How can a small helical protein grip a surface where exposed aromatic rings and prolines lie among acidic side chains? Covering a ring shelters it from water, but covering a carboxylate takes away water that it would rather keep. That was the problem posed by our target, a membrane lipoprotein lipid attachment site-containing protein from Flavobacteriaceae.

The target sequence, possibly one domain of the protein, was: MKKLIFCIGVLFILSGCNENCDDTACFTPPPPFNFEFIDADTGENLFTSGTLEEDDISVTNQADNSERFISEDDYNVLNIGDIGWETESVNYLIEVGERISFSLLVDAERRNEDCCSFTRINSTEIQDSEFEHAENSDLIRILVEVPNEELL

The starting design, an 80-residue minibinder, was: SLAEYLKRLREHGGPTRAQIQVVETLMAVDRHLQDPNPDRQFLRQALAYLTRMVEEHAEDEELRSLAEEMRERVRAVLAQ

Structure prediction before any mutation:
Amino acid sequence: MKKLIFCIGVLFILSGCNENCDDTACFTPPPPFNFEFIDADTGENLFTSGTLEEDDISVTNQADNSERFISEDDYNVLNIGDIGWETESVNYLIEVGERISFSLLVDAERRNEDCCSFTRINSTEIQDSEFEHAENSDLIRILVEVPNEELL
Amino acid sequence: SLAEYLKRLREHGGPTRAQIQVVETLMAVDRHLQDPNPDRQFLRQALAYLTRMVEEHAEDEELRSLAEEMRERVRAVLAQ
């Protein structure tokens, strides 16, 4: 009886979740949002073709008009990875030259669970553009109408 | 500062995706540290991550120094 009670008490102490937190702490950045800009008629990536250039990209947080950092990608993909470091709802205006303008709306929650710090994306919405999303892919293809003005 | 580091990288051919992610992480930690009631659980988890980043970026002395400074700021807040 006494030995059984002691063993049970020791097991609870040894099973303390706080001990696992010190050894298994995890901290992951938010998932990025990846965009490709595609000629709606030809299917060609507009950065690859040279129709668009990286200097043409502007990402603005519409809540405070602050510019957001963007990166160049080897696949000519716009990567936005700064959403969800805190619980927030953002409305980003993404402009590429004078031709492309659309909004990215994200509702993100920064969570602390079981010794992990991570982001949960509750919703994503794209406004003012046609887009497609490949099955089981995090790549969003923005479909762009490119006038054939130089056919003359 | 983090903004000055990024500005210099852009002037010298642009940062890599890995460098941008590190800077974004450091900026996020800095924002949490500025909260008058910071999320201590977030900061505790960030401390382990910052230690790893210092090790992984040993060859980039400027980025490593920024990560070390941030780690010490996190430790100071958690000690209060």

All structures and binding changes here were computed by a predictive model rather than measured. Each mutant was made from and compared with the parent, meaning the best design so far.

Incorporating Asp39Leu and Ala46Arg was predicted to reduce affinity greatly. Asp39, in a binder loop, had hydrogen-bonded to the target's Asn112, while Ala46 on helix 3 lay against the target's Phe27. Leucine's side chain cannot make that bond, and arginine brings bulk and charge, so either could have hurt. The mutant could not be placed reliably, and the starting design remained the parent.

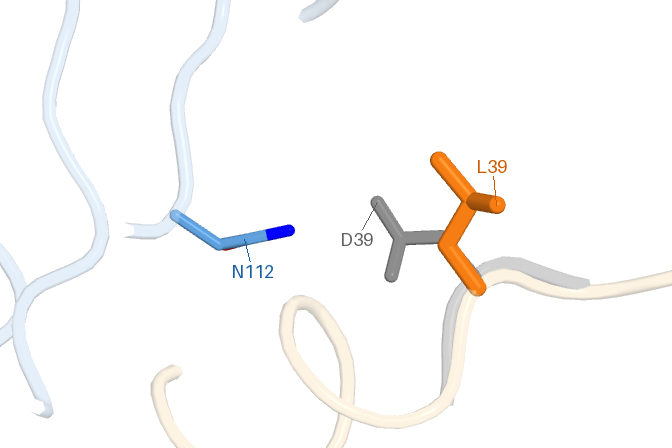
Asp39Leu beside the target's Asn112, with the mutant laid onto the parent's pose, the old side chain in gray, the new in orange and the target in blue. In every panel, a dashed line is a polar contact in that particular model; the text counts only contacts that most of the models share.

When the binder underwent Thr25Tyr, its complex was expected to form less readily. Thr25, on helix 2, had nestled against the target's Phe27 and Trp85. A phenol ring may have been too large there, though no trustworthy pose emerged to show it.

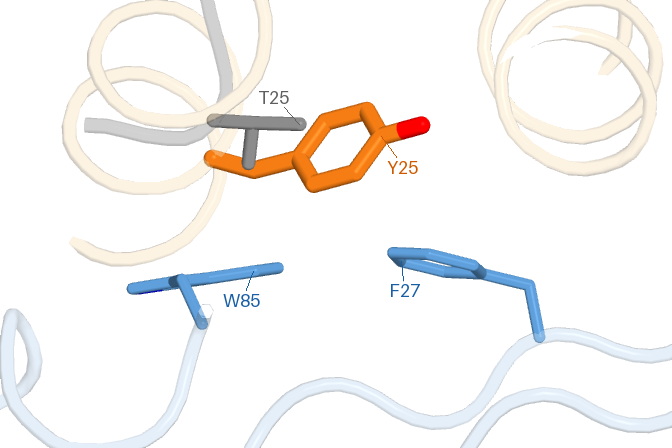
Thr25Tyr with the target's Phe27 and Trp85.

Consider Ala28Gln, which improved predicted binding greatly and gave us a new parent. Both side chains rested on the target's Trp85 from helix 2, and the longer glutamine could plausibly cover more of the ring. Elsewhere, the binder's Arg10 gained a salt bridge to the target's Glu54, Pro15 a backbone hydrogen bond to the target's Asp74, and Ile20 a contact with the target's Asp73. The binder's His32, Gln41 and Ala46 lost contacts, so the benefit may have come from a resettling of the whole interface.

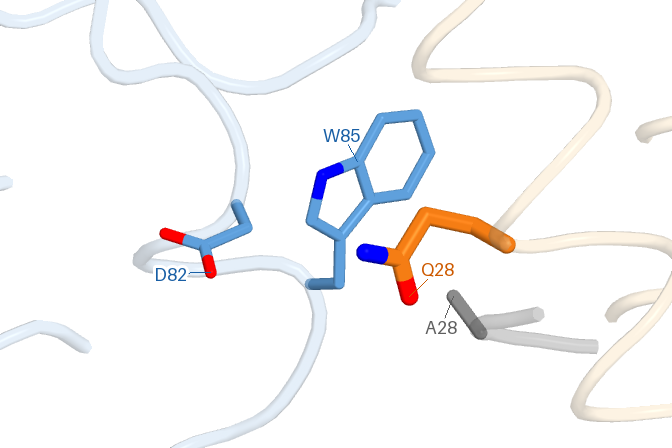
Ala28Gln with the target's Asp82 and Trp85.

Introducing Thr25Met was predicted to lower affinity sharply. Methionine still touched the target's Phe27 and Trp85, so the contacts alone did not explain the drop. Perhaps a long, flexible chain fitted less well than compact threonine.

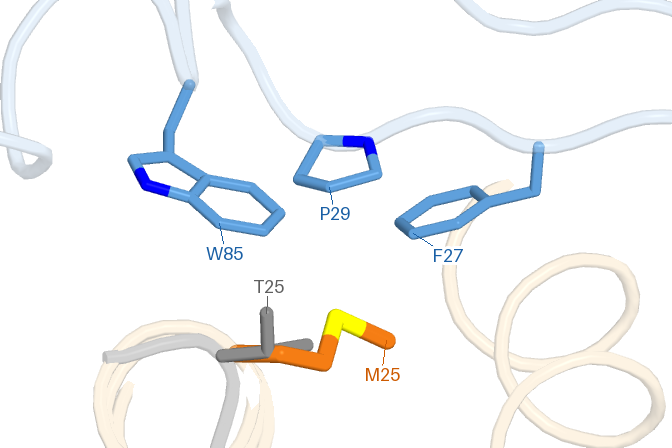
Thr25Met with the target's Phe27, Pro29 and Trp85.

With Pro15Gly and Gln28Arg, the complex was expected to form far less readily. The binder's loop lost its backbone hydrogen bond to the target's Asp74, and position 28 let go of the target's Trp85. Glycine may have loosened a loop that proline held in shape, or arginine may have suited the ring poorly; the two effects could not be separated.

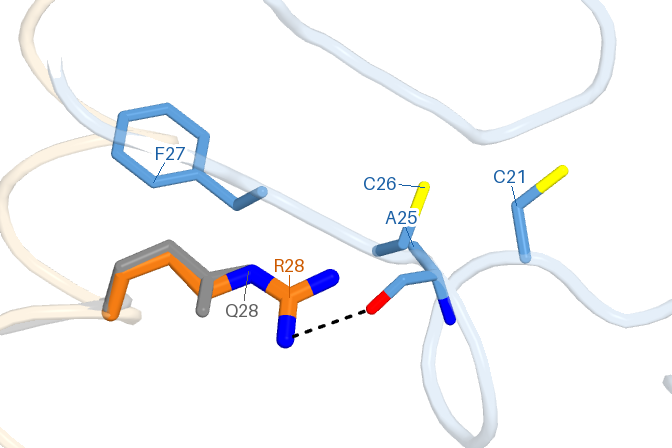
Gln28Arg with the target's Cys21, Ala25, Cys26 and Phe27, the parent laid onto the mutant's pose.

Take Arg31Lys, which left modelled binding about the same and was not kept. Arg31, on helix 2, had been close to the like-charged Arg68 of the target, whereas lysine found no lasting partner. Any repulsion relieved was apparently of little consequence.

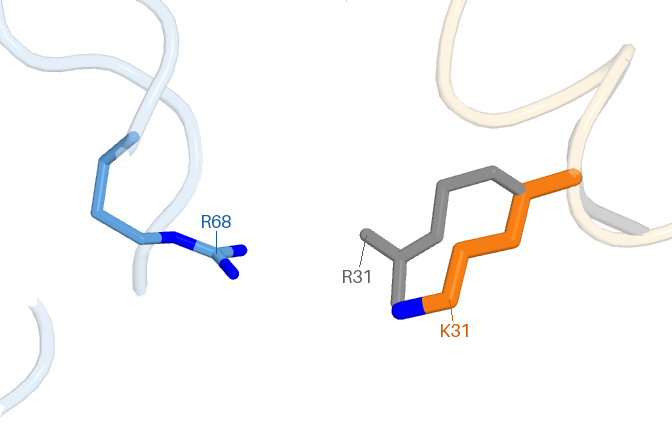
Arg31Lys with the target's Arg68.

Incorporating Gln21Val was not predicted to alter affinity appreciably, and the parent stood. Both residues leaned on the target's Pro29 from helix 2, suggesting that this contact needed some carbon surface but not the amide.

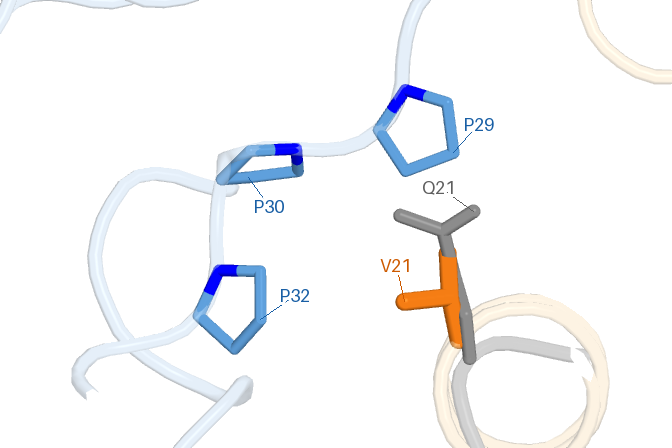
Gln21Val with the target's Pro29, Pro30 and Pro32.

When the binder underwent Arg10Ala, the modelled complex formed less readily. Arg10 had reached from helix 1 to pair with the target's Glu54. Alanine, short and neutral, held nothing, and the binder shifted, as though the salt bridge had helped to position it.

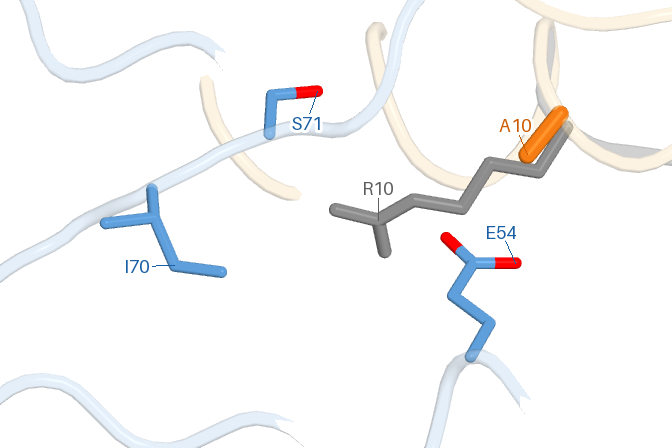
Arg10Ala with the target's Glu54, Ile70 and Ser71.

Consider Phe42Trp, which left predicted binding essentially alone and was set aside. Either ring on helix 3 met the target's Phe27 and Trp85. With tryptophan, the binder's Ala46 gained contact with that phenylalanine while its Thr25 lost it, seemingly an even trade.

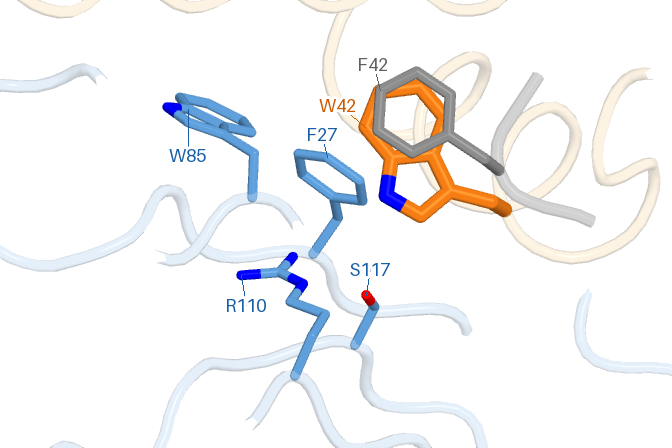
Phe42Trp with the target's Phe27, Trp85, Arg110 and Ser117.

Introducing Thr25Ile cut predicted affinity severely. Isoleucine kept the target's Trp85 but lost its Phe27, and the binder's Tyr49 came away from the target's Pro29. Isoleucine branches as threonine does, so branching was evidently not enough. Like tyrosine and methionine, it may simply have been too big.

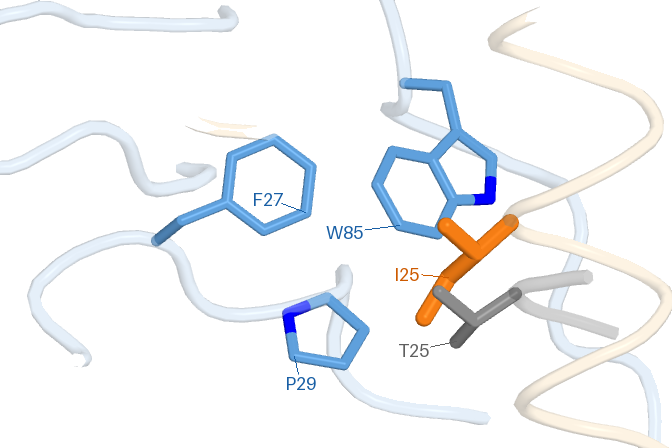
Thr25Ile with the target's Phe27, Pro29 and Trp85.

After Arg17Tyr, the complex was expected to form much less readily. Arg17, on helix 2, had made a salt bridge with the target's Asp73. Tyrosine instead lay against the target's Pro32 and Asn79, and the binder's Gln21 lost the target's Pro29. The new packing apparently could not replace the charge pair.

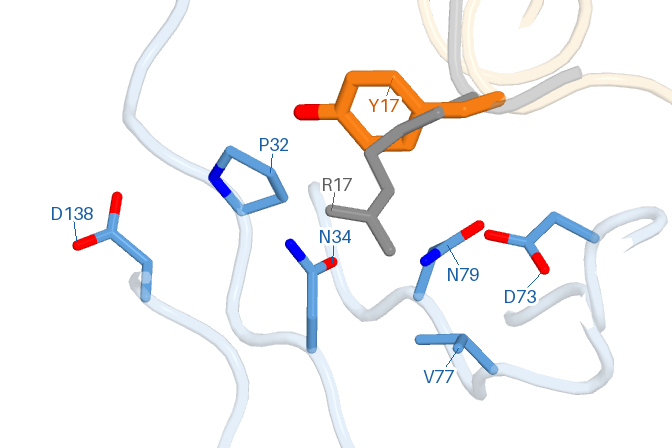
Arg17Tyr with the target's Pro32, Asn34, Asp73 and Asn79.

Now take Ile20Ala, which worsened computed binding greatly. From helix 2, isoleucine had covered the target's Ser71, Asp73 and Asn79; alanine only grazed the serine and asparagine. Even polar residues offer surface to pack against, and a methyl group was probably too short to use it.

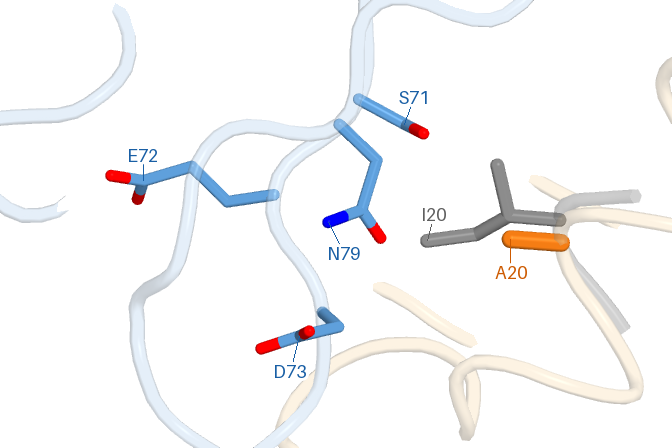
Ile20Ala with the target's Ser71, Glu72, Asp73 and Asn79.

Incorporating Arg17Phe and Ala46Phe was predicted to reduce affinity. The binder adopted a different pose, with its Phe46 against the target's Phe27, Pro29 and Trp85 and its Phe17 without a stable partner. The salt bridge to the target's Asp73 was again gone, although the added bulk at position 46 could also have been responsible.

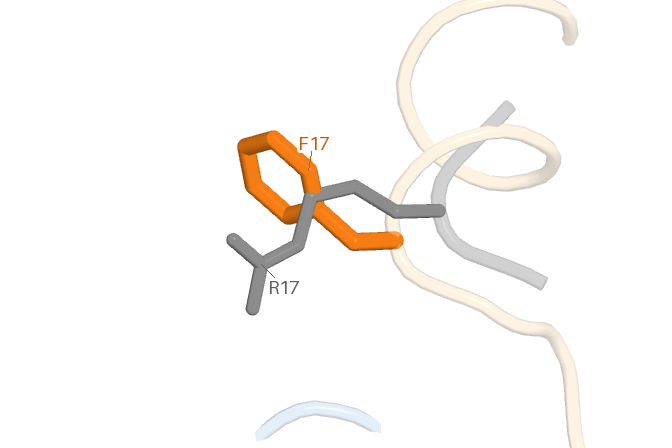
Arg17Phe, with the parent laid onto the mutant's pose and no target residue near enough to draw.

When the binder underwent Tyr49Leu, its complex was predicted to form far less readily. Tyr49, on helix 3, had spanned the target's Phe27 and Pro29, whereas leucine met the target's Trp85 in a shifted pose. The binder's Arg10, Gln21 and Thr25 also lost contacts, suggesting that the broad ring had kept the interface aligned.

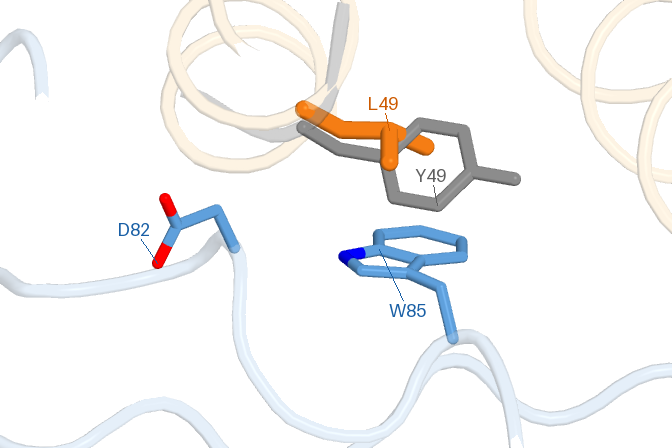
Tyr49Leu with the target's Asp82 and Trp85, the parent laid onto the mutant's pose.

Consider His32Arg, which improved predicted binding and joined Gln28 in a new parent. His32, on helix 2, had lost its hydrogen bond to the backbone of the target's Trp85 when Gln28 arrived. Arginine restored a bond to that backbone, probably because its longer side chain could cross the gap.

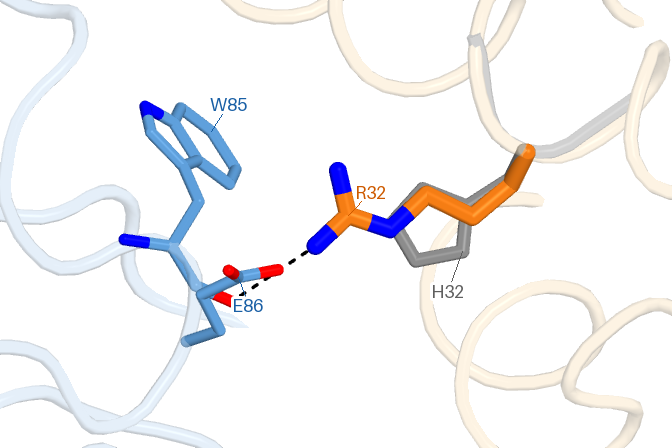
His32Arg with the target's Trp85 and Glu86.

Introducing Gln28Val made little difference to predicted affinity, so glutamine stayed. Valine also sat on the target's Trp85. Among other exchanges, the binder's Gln45 gained a hydrogen bond to the target's Ser117, while its Arg31 lost a salt bridge to the target's Glu86. Position 28 seemed to need an uncharged side chain larger than alanine, with or without an amide.

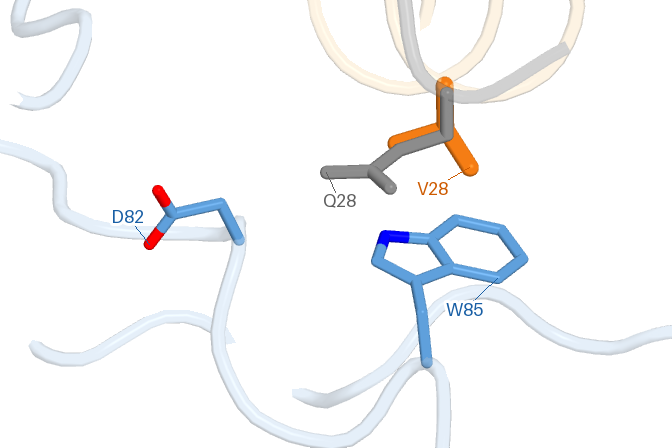
Gln28Val with the target's Asp82 and Trp85.

With Thr25Glu and Phe42Glu, the complex was expected to form much less readily. Both original residues had touched the target's Phe27 and Trp85. Of those rings, the binder's Glu25 kept only the tryptophan and its Glu42 only the phenylalanine. Glu42 added a hydrogen bond to the target's Ser117, but stripping water from carboxylates on an aromatic patch probably cost more.

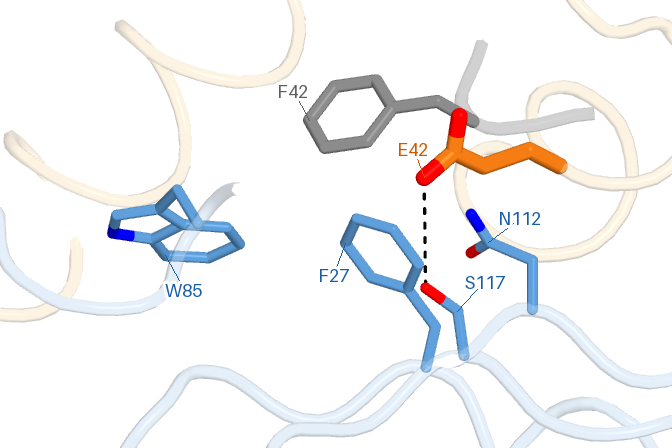
Phe42Glu with the target's Phe27, Trp85, Asn112 and Ser117.

Take Gln41Thr, which left computed binding much as it was and was not carried forward. Gln41, on helix 3, had only brushed the target's Asn112, and threonine made no lasting contact, so there was presumably little to lose.

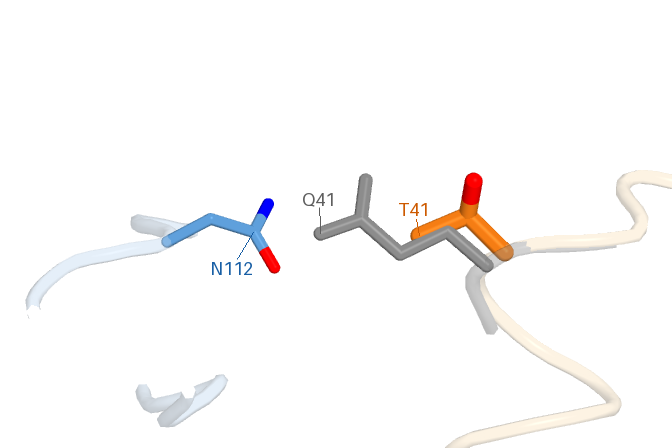
Gln41Thr with the target's Asn112.

Incorporating Thr16Ser and Glu24Phe was predicted to boost affinity, and both were kept. In the binder's loop, serine skimmed the target's Asp73 and Asp74 just as threonine had. On helix 2, Glu24 had lain against the target's Gly81, Asp82 and Trp85, placing acid beside acid. Phenylalanine removed that charge and spread across the target's Phe69, Asn79, Ile80, Gly81 and Asp82, while the binder's Ala3 also reached Phe69. The contacts pointed toward position 24, but neither substitution was tested alone.

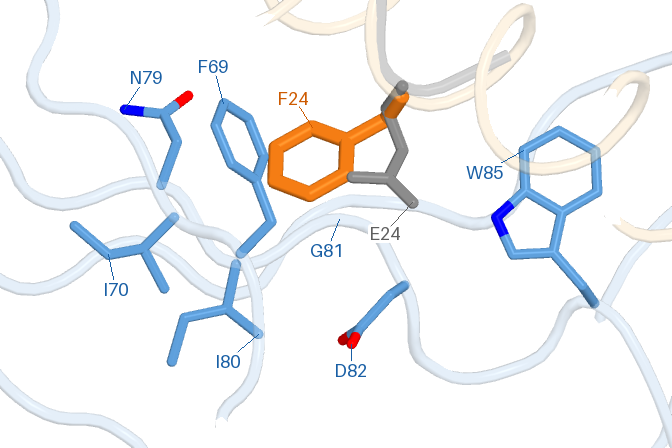
Glu24Phe with the target's Phe69, Asn79, Ile80, Gly81, Asp82 and Trp85.

That mutant was the best design overall, carrying Thr16Ser, Glu24Phe, Ala28Gln and His32Arg. Its interface was confidently modelled, and it was predicted to bind far better than the starting design.

Its sequence was: SLAEYLKRLREHGGPSRAQIQVVFTLMQVDRRLQDPNPDRQFLRQALAYLTRMVEEHAEDEELRSLAEEMRERVRAVLAQ

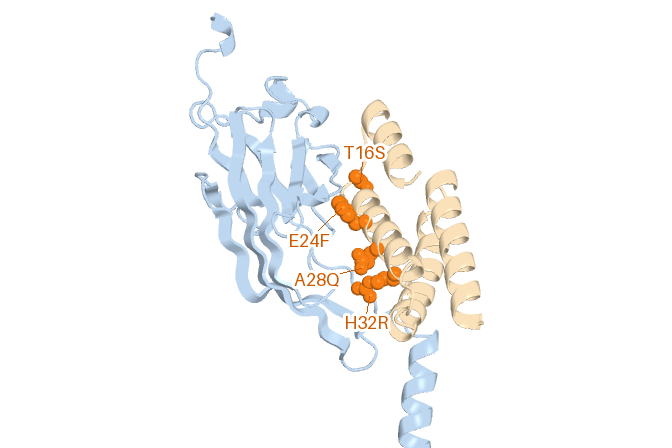
The final complex, with the target in pale blue, the binder in pale orange and the side chains that differ from the start as orange spheres.

So what did this target want? Over its Phe27, Pro29 and Trp85, the predictions favored aromatic rings at binder positions 42 and 49, a small threonine at 25, and a medium-sized, uncharged residue at 28, with arginine at 32 reaching the tryptophan's backbone. Opposite the target's Glu54, Glu72 and Asp73, they favored arginines at binder positions 10 and 17, with isoleucine's bulk at 20. They also favored proline at 15 and phenylalanine at 24, though that evidence came only from paired substitutions. Binder positions 21, 31 and 41 tolerated the changes tried. The predictions argued against enlarging residue 25, trimming residues 20 or 49, giving up the salt bridges at 10 and 17, and pressing new charges onto the target's aromatic rings.